Nanobody replacements at the interface with NADH-quinone reductase subunit F

The starting design is a 126-residue nanobody modelled against subunit F of the bacterial Na(+)-translocating NADH-quinone reductase. All structures and binding effects here come from prediction, not from bench experiments.

Target sequence: MVESKKNIHELGVNYINDLLERVGFTIHEVNVDPDHHFQIYAQFKERALLIAVRTAYHPGAGTIDETMRQRLVEEARQLKAVPHFAGLSLTTSAANDSQLDNIDEEGTYEIFFSGMIAVR

Starting nanobody: EVQLVESGGGLVQAGDSLRLSCTASGRGFSDYDYAWFRQAPGKEREFVSVISLQFGILDYADSVRGRFSISADSAKNTVYLQMNSLKPEDTAVYYCAVDETGNSNDYDKAERYDHWGQGTQVTVSS

Numbering runs sequentially along each chain. The nanobody's CDR2 lies along target residues M116 to A118, pairing backbone to backbone through G56 and L58. Its F55 rests against target V23, F25, F44 and R47, and its I57 against L49 and M116. Binder D33 (CDR1) and D59 (CDR2) form salt bridges with target R47 and R120, respectively. From CDR3, N103 meets target K45, N105 hydrogen-bonds to the A48 backbone, and Y107 to H84.

Each mutant is built on the current lead, initially this design, and compared with it. Replacements are always in the binder.

1. For G102->M in CDR3, we'd expect stronger binding than the starting design's. Methionine only grazes target F44 and R47, as glycine did, so its own contacts don't explain the gain. Binder N103 now touches target E46 and hydrogen-bonds to its backbone, while binder S52 loses its bond to R47. The loop may simply settle differently. This mutant becomes the current lead.

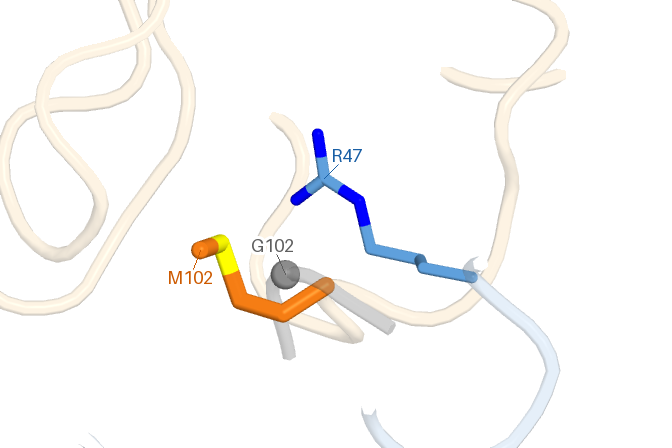
G102->M near target R47, with the old side chain gray, the new one orange and target residues blue. Each close-up shows one of several predicted models, with close polar atoms joined by dashes; the text follows the consensus of the predictions, so the two can differ.

2. Our calculations indicate that G56->A (CDR2) with D106->Y (CDR3) favors complex formation. Alanine keeps the backbone bond to target M116. Tyrosine rests on target V82, where aspartate had no steady contact, while binder N105 leaves V82 and bonds to the target's K80 backbone. An aromatic ring plausibly suits valine better than a charge does, but either replacement could be responsible. Both carry forward.

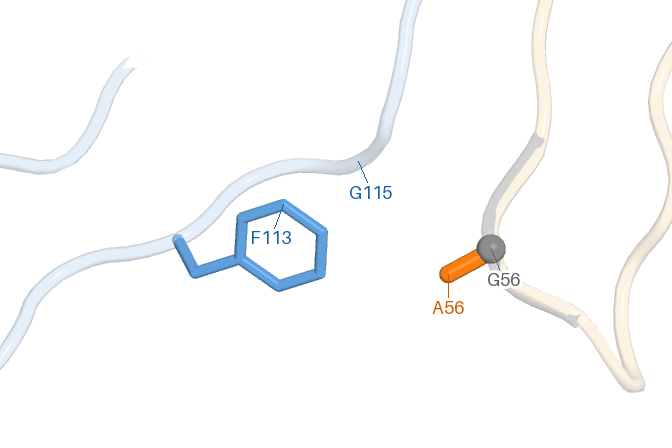
G56->A with target F113 and G115.

3. Following M102->G and N103->T in CDR3, the predicted complex is about equally stable. The restored glycine bonds to target R47 through its backbone. Threonine touches F44 and K45 and pairs with the E46 and R47 backbone, while binder F47 and D108 lose contact with target R120. The loop seems to have alternative arrangements of similar merit. The current lead stays.

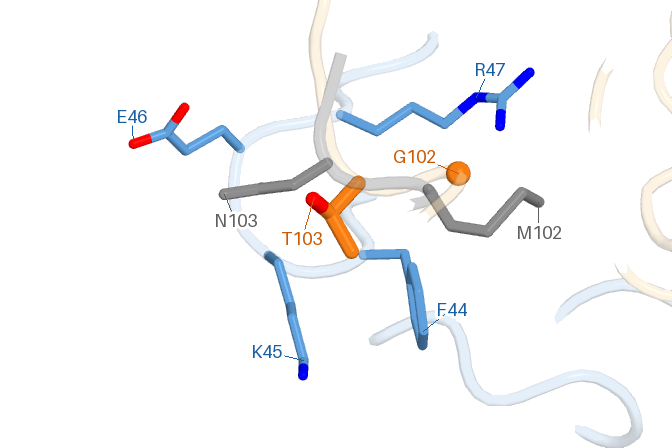
M102->G and N103->T with target F44, K45, E46 and R47.

4. After N103->T and Y107->M in CDR3, predicted affinity is far lower. Threonine now only brushes target E46. Tyrosine covered target V82, H84 and A118 and hydrogen-bonded to H84, whereas methionine lies against R47 instead. Losing the ring and hydroxyl is the likelier cause, since T103 was tolerated in mutant 3, though beside a different residue 102. Neither is kept.

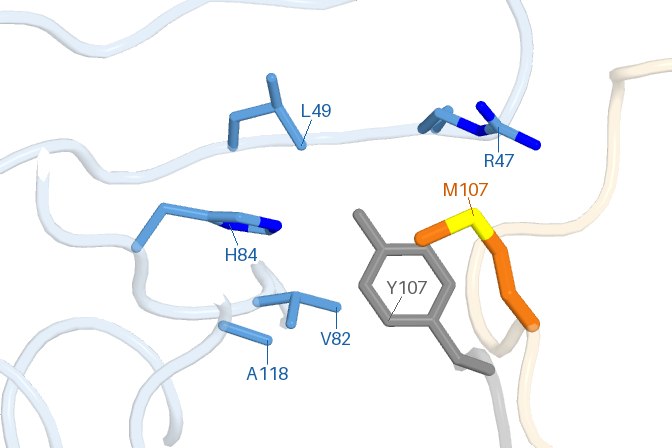
Y107->M with target R47, L49, V82, H84 and A118.

5. Bearing Q54->K and I57->L in CDR2, the nanobody is predicted to bind more strongly. Lysine settles against target V23, which glutamine hardly reached, perhaps using its long aliphatic stem. Leucine meets the same target residues as isoleucine: L49, H84 and M116. Binder N105 regains V82 as Y106 leaves it, and loses its K80 bond. The replacements can't be credited separately, and both join the current lead.

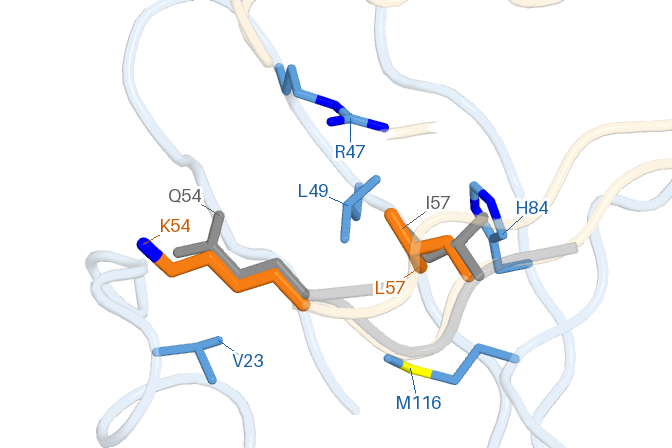
Q54->K and I57->L with target V23, R47, L49, H84 and M116.

6. The expected effect of L58->Q (CDR2) with N103->H (CDR3) on affinity is detrimental. Glutamine keeps the backbone bonds to target M116 and A118 but loses leucine's contact with G115 and I117. Histidine holds target K45 but lets go of E46. A polar amide may sit poorly beside isoleucine, or histidine may fit the loop badly. The pair is dropped.

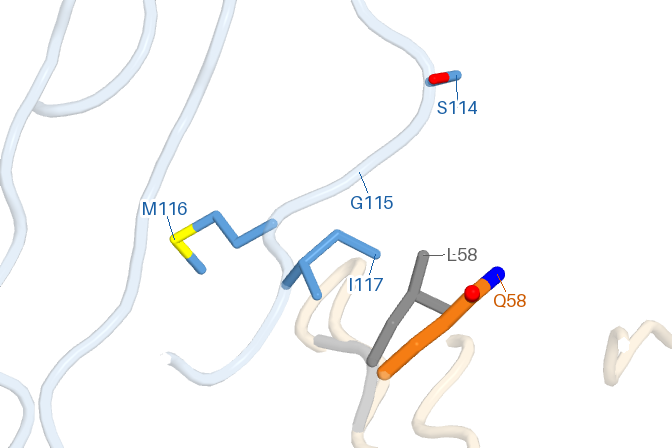
L58->Q with target S114, G115, M116 and I117.

7. For D33->A (CDR1) with K54->Y (CDR2), we'd expect much weaker binding. Tyrosine still lies on target V23, but alanine cannot replace the salt bridge to R47. Binder N103 and N105 also lose their bonds to the target backbone at E46 and A48. That suggests the bridge helps organize this region, although tyrosine may share the blame. The current lead is unchanged.

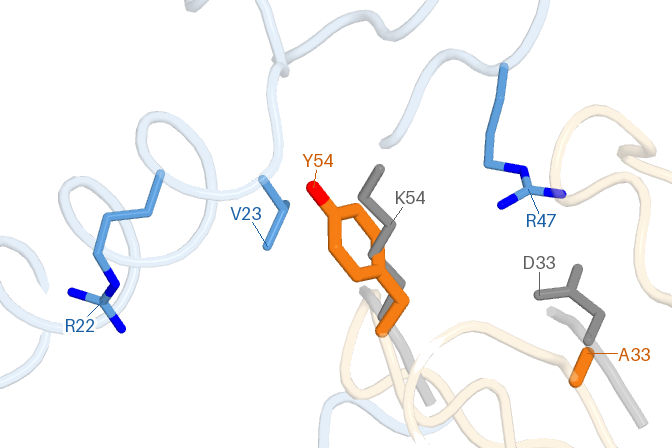
D33->A and K54->Y with target R22, V23 and R47.

8. Our calculations indicate that K54->R in CDR2 is roughly neutral for complex formation. Arginine keeps the contact with target V23, adds a hydrogen bond to its backbone and reaches F44. Those extras bring no clear benefit, so either long, basic side chain seems to serve. Lysine stays.

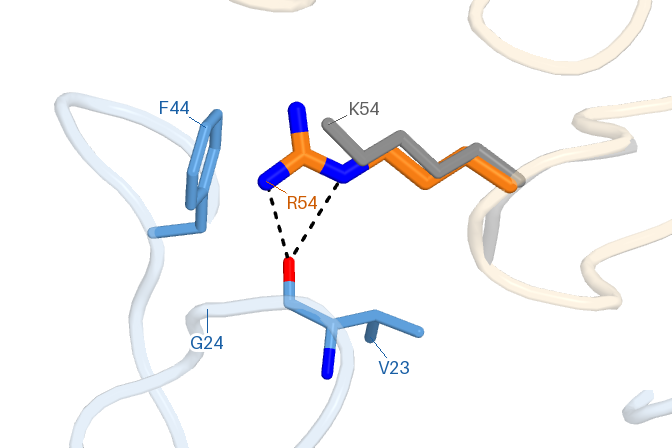
K54->R with target V23, G24 and F44.

9. Following N103->Q in CDR3, the modelled complex is about as stable as before. The longer amide still touches target K45 but loses E46, including the backbone bond. Meanwhile, binder N105 bonds to the target's K80 backbone and binder Y107 reaches A118. The E46 contact looks dispensable, or at least easily offset. Asparagine is retained.

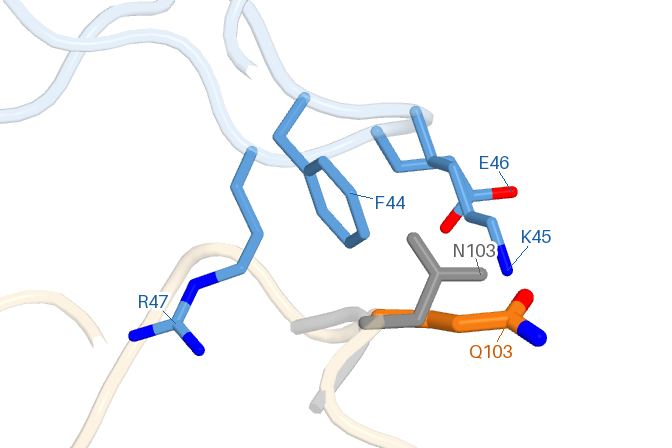
N103->Q with target F44, K45, E46 and R47.

10. After D59->E (CDR2) and N105->D (CDR3), computed affinity is much lower. Glutamate preserves the contacts with target A118 and R120. Aspartate gives up the A48 backbone bond and V82, merely skimming E46 and R47, and binder N103 comes away from K45 and E46. Unlike asparagine, aspartate has no side-chain hydrogen-bond donor, and target E46 may repel it. That makes it the likelier cause, though it isn't tested alone. Both are discarded.

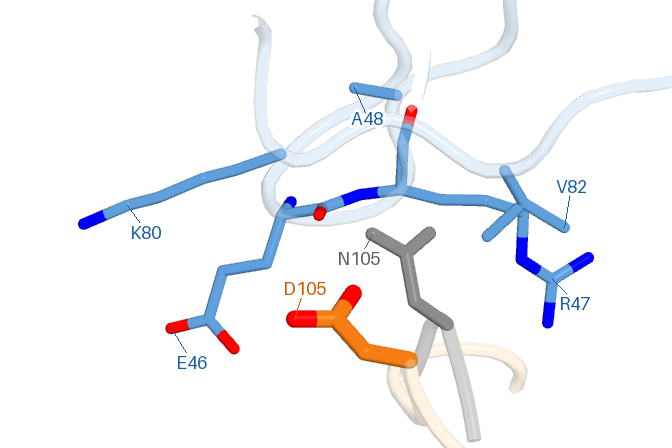
N105->D with target E46, R47, A48, K80 and V82.

11. Bearing D33->Y (CDR1) and N103->D (CDR3), the nanobody is predicted to bind far less strongly. Tyrosine touches and hydrogen-bonds to target R47 but offers no countercharge. Aspartate gains a salt bridge to K45 while losing E46. Binder N105 and Y107 lose their bonds to target A48 and H84. The new bridge apparently cannot make up for these losses, so neither replacement survives.

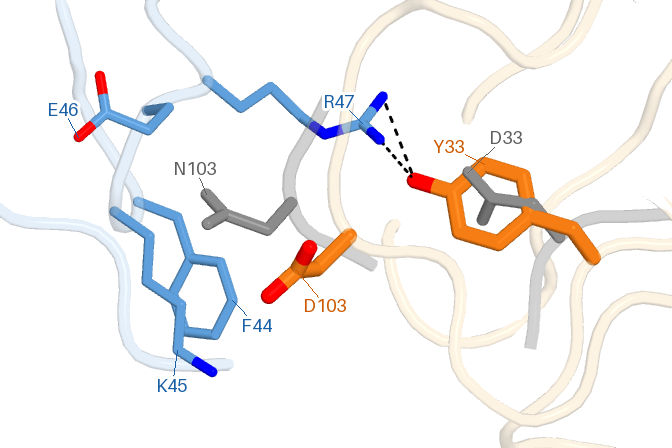
D33->Y and N103->D with target F44, K45, E46 and R47.

12. From L58->G (CDR2) with N103->V (CDR3), essentially no effect on affinity is expected. Glycine loses contact with target G115 and I117 yet keeps the backbone bonds to M116 and A118. Valine touches only K45. Mutant 6 loses much the same contacts, so those losses alone don't explain its decline. Position 58 seems to contribute mainly through its backbone. The current lead stands.

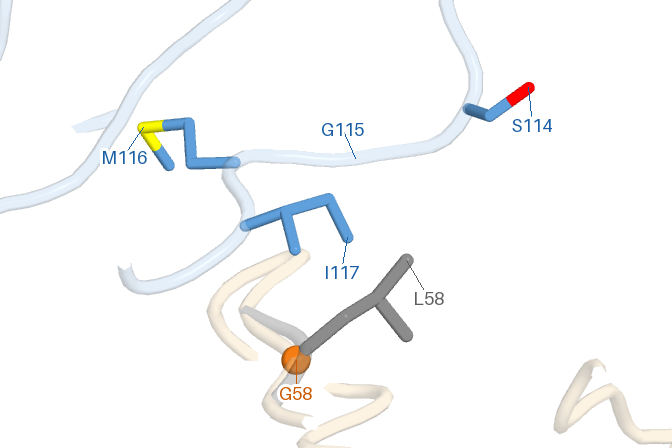
L58->G with target S114, G115, M116 and I117.

13. For F55->T with D59->V, both in CDR2, we'd expect far weaker binding. Threonine keeps target F25 and F44 but loses V23 and R47. Valine gives up the R120 salt bridge and meets H84, M116 and A118. The nanobody shifts, with binder Y60 now pairing with the target strand and A56 coming off it. Ring and charge may both help hold the original register, and both are retained.

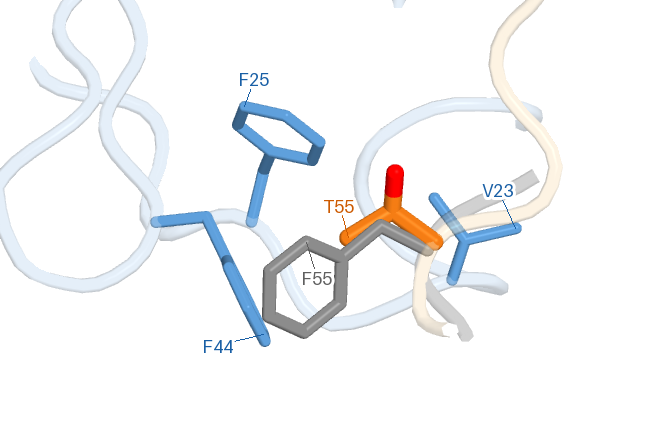
F55->T with target V23, F25 and F44, the old binder laid onto the new pose.

14. Our calculations indicate that L57->S with D59->E, both in CDR2, strongly disfavors complex formation. The prediction finds no reliable placement, so new contacts can't be read. Small, polar serine would presumably leave target L49, H84 and M116 poorly covered. Glutamate still reached R120 in mutant 10, which points toward serine without clearing glutamate. The pair is set aside.

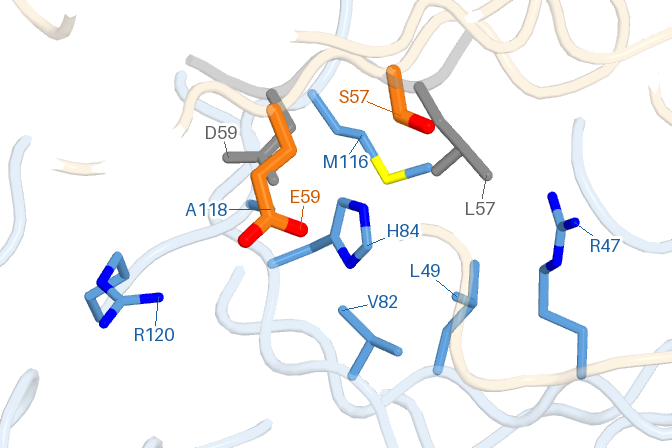
L57->S and D59->E with target R47, L49, V82, H84, M116, A118 and R120.

15. Following D33->E (CDR1) and L57->R (CDR2), the predicted complex is far less stable. Again, the binding geometry is too uncertain to interpret. Arginine would put a bulky charge against hydrophobic target L49 and M116, while the longer glutamate might misalign the R47 bridge. Neither is adopted.

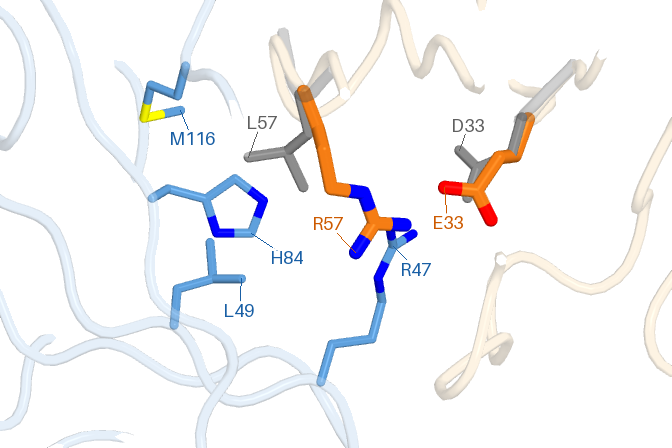
D33->E and L57->R with target R47, L49, H84 and M116, the mutant laid onto the earlier design's pose.

16. After D59->S in CDR2, predicted affinity is lower. Serine loses the salt bridge to target R120 and makes only glancing contact with A118. Because this replacement comes alone, it gives direct support for aspartate here, probably through charge pairing. D59 stays.

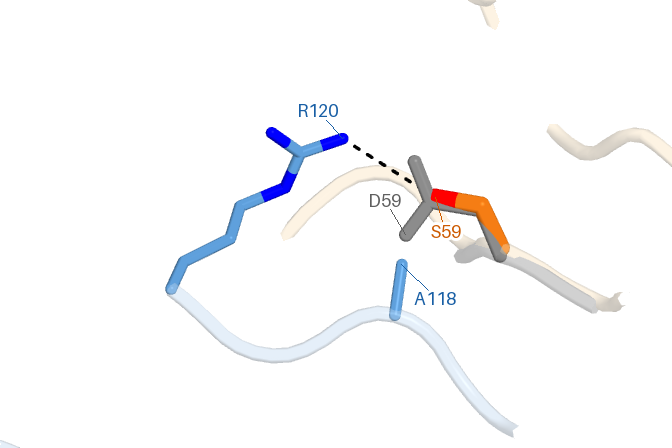
D59->S with target A118 and R120.

The best design overall is mutant 5, which carries Q54->K, G56->A, I57->L, G102->M and D106->Y. It is predicted to bind far better than the starting design, with a confidently modelled interface.

Final nanobody: EVQLVESGGGLVQAGDSLRLSCTASGRGFSDYDYAWFRQAPGKEREFVSVISLKFALLDYADSVRGRFSISADSAKNTVYLQMNSLKPEDTAVYYCAVDETMNSNYYDKAERYDHWGQGTQVTVSS

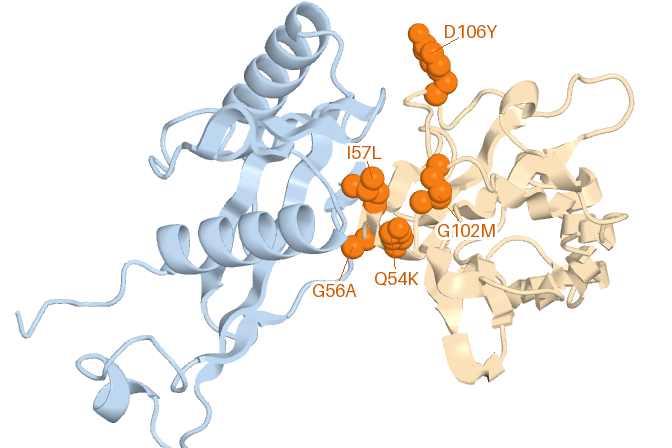
The whole final complex, with the target pale blue, the binder pale orange and side chains that differ from the start as orange spheres.

For this target, the predictions favor a CDR2 that pairs with the M116 to A118 backbone, supported by hydrophobic side chains. That means an aromatic at binder position 55 against target V23, F25 and F44, and an aliphatic residue such as leucine at 57 against L49 and M116. They also favor aspartates at binder 33 and 59, facing target R47 and R120. In CDR3, they favor a neutral amide at 105 near the target's A48 backbone and tyrosine at 107 against H84.

There is more freedom at binder 54, where lysine and arginine fare alike, and for some replacements at 58 and 103. The changes to avoid are removing either aspartate, shrinking the rings at 55 or 107, placing a polar or charged residue at 57, and adding negative charge at 105. Of those, only the loss of D59 is tested alone, so the rest are inferences from paired replacements.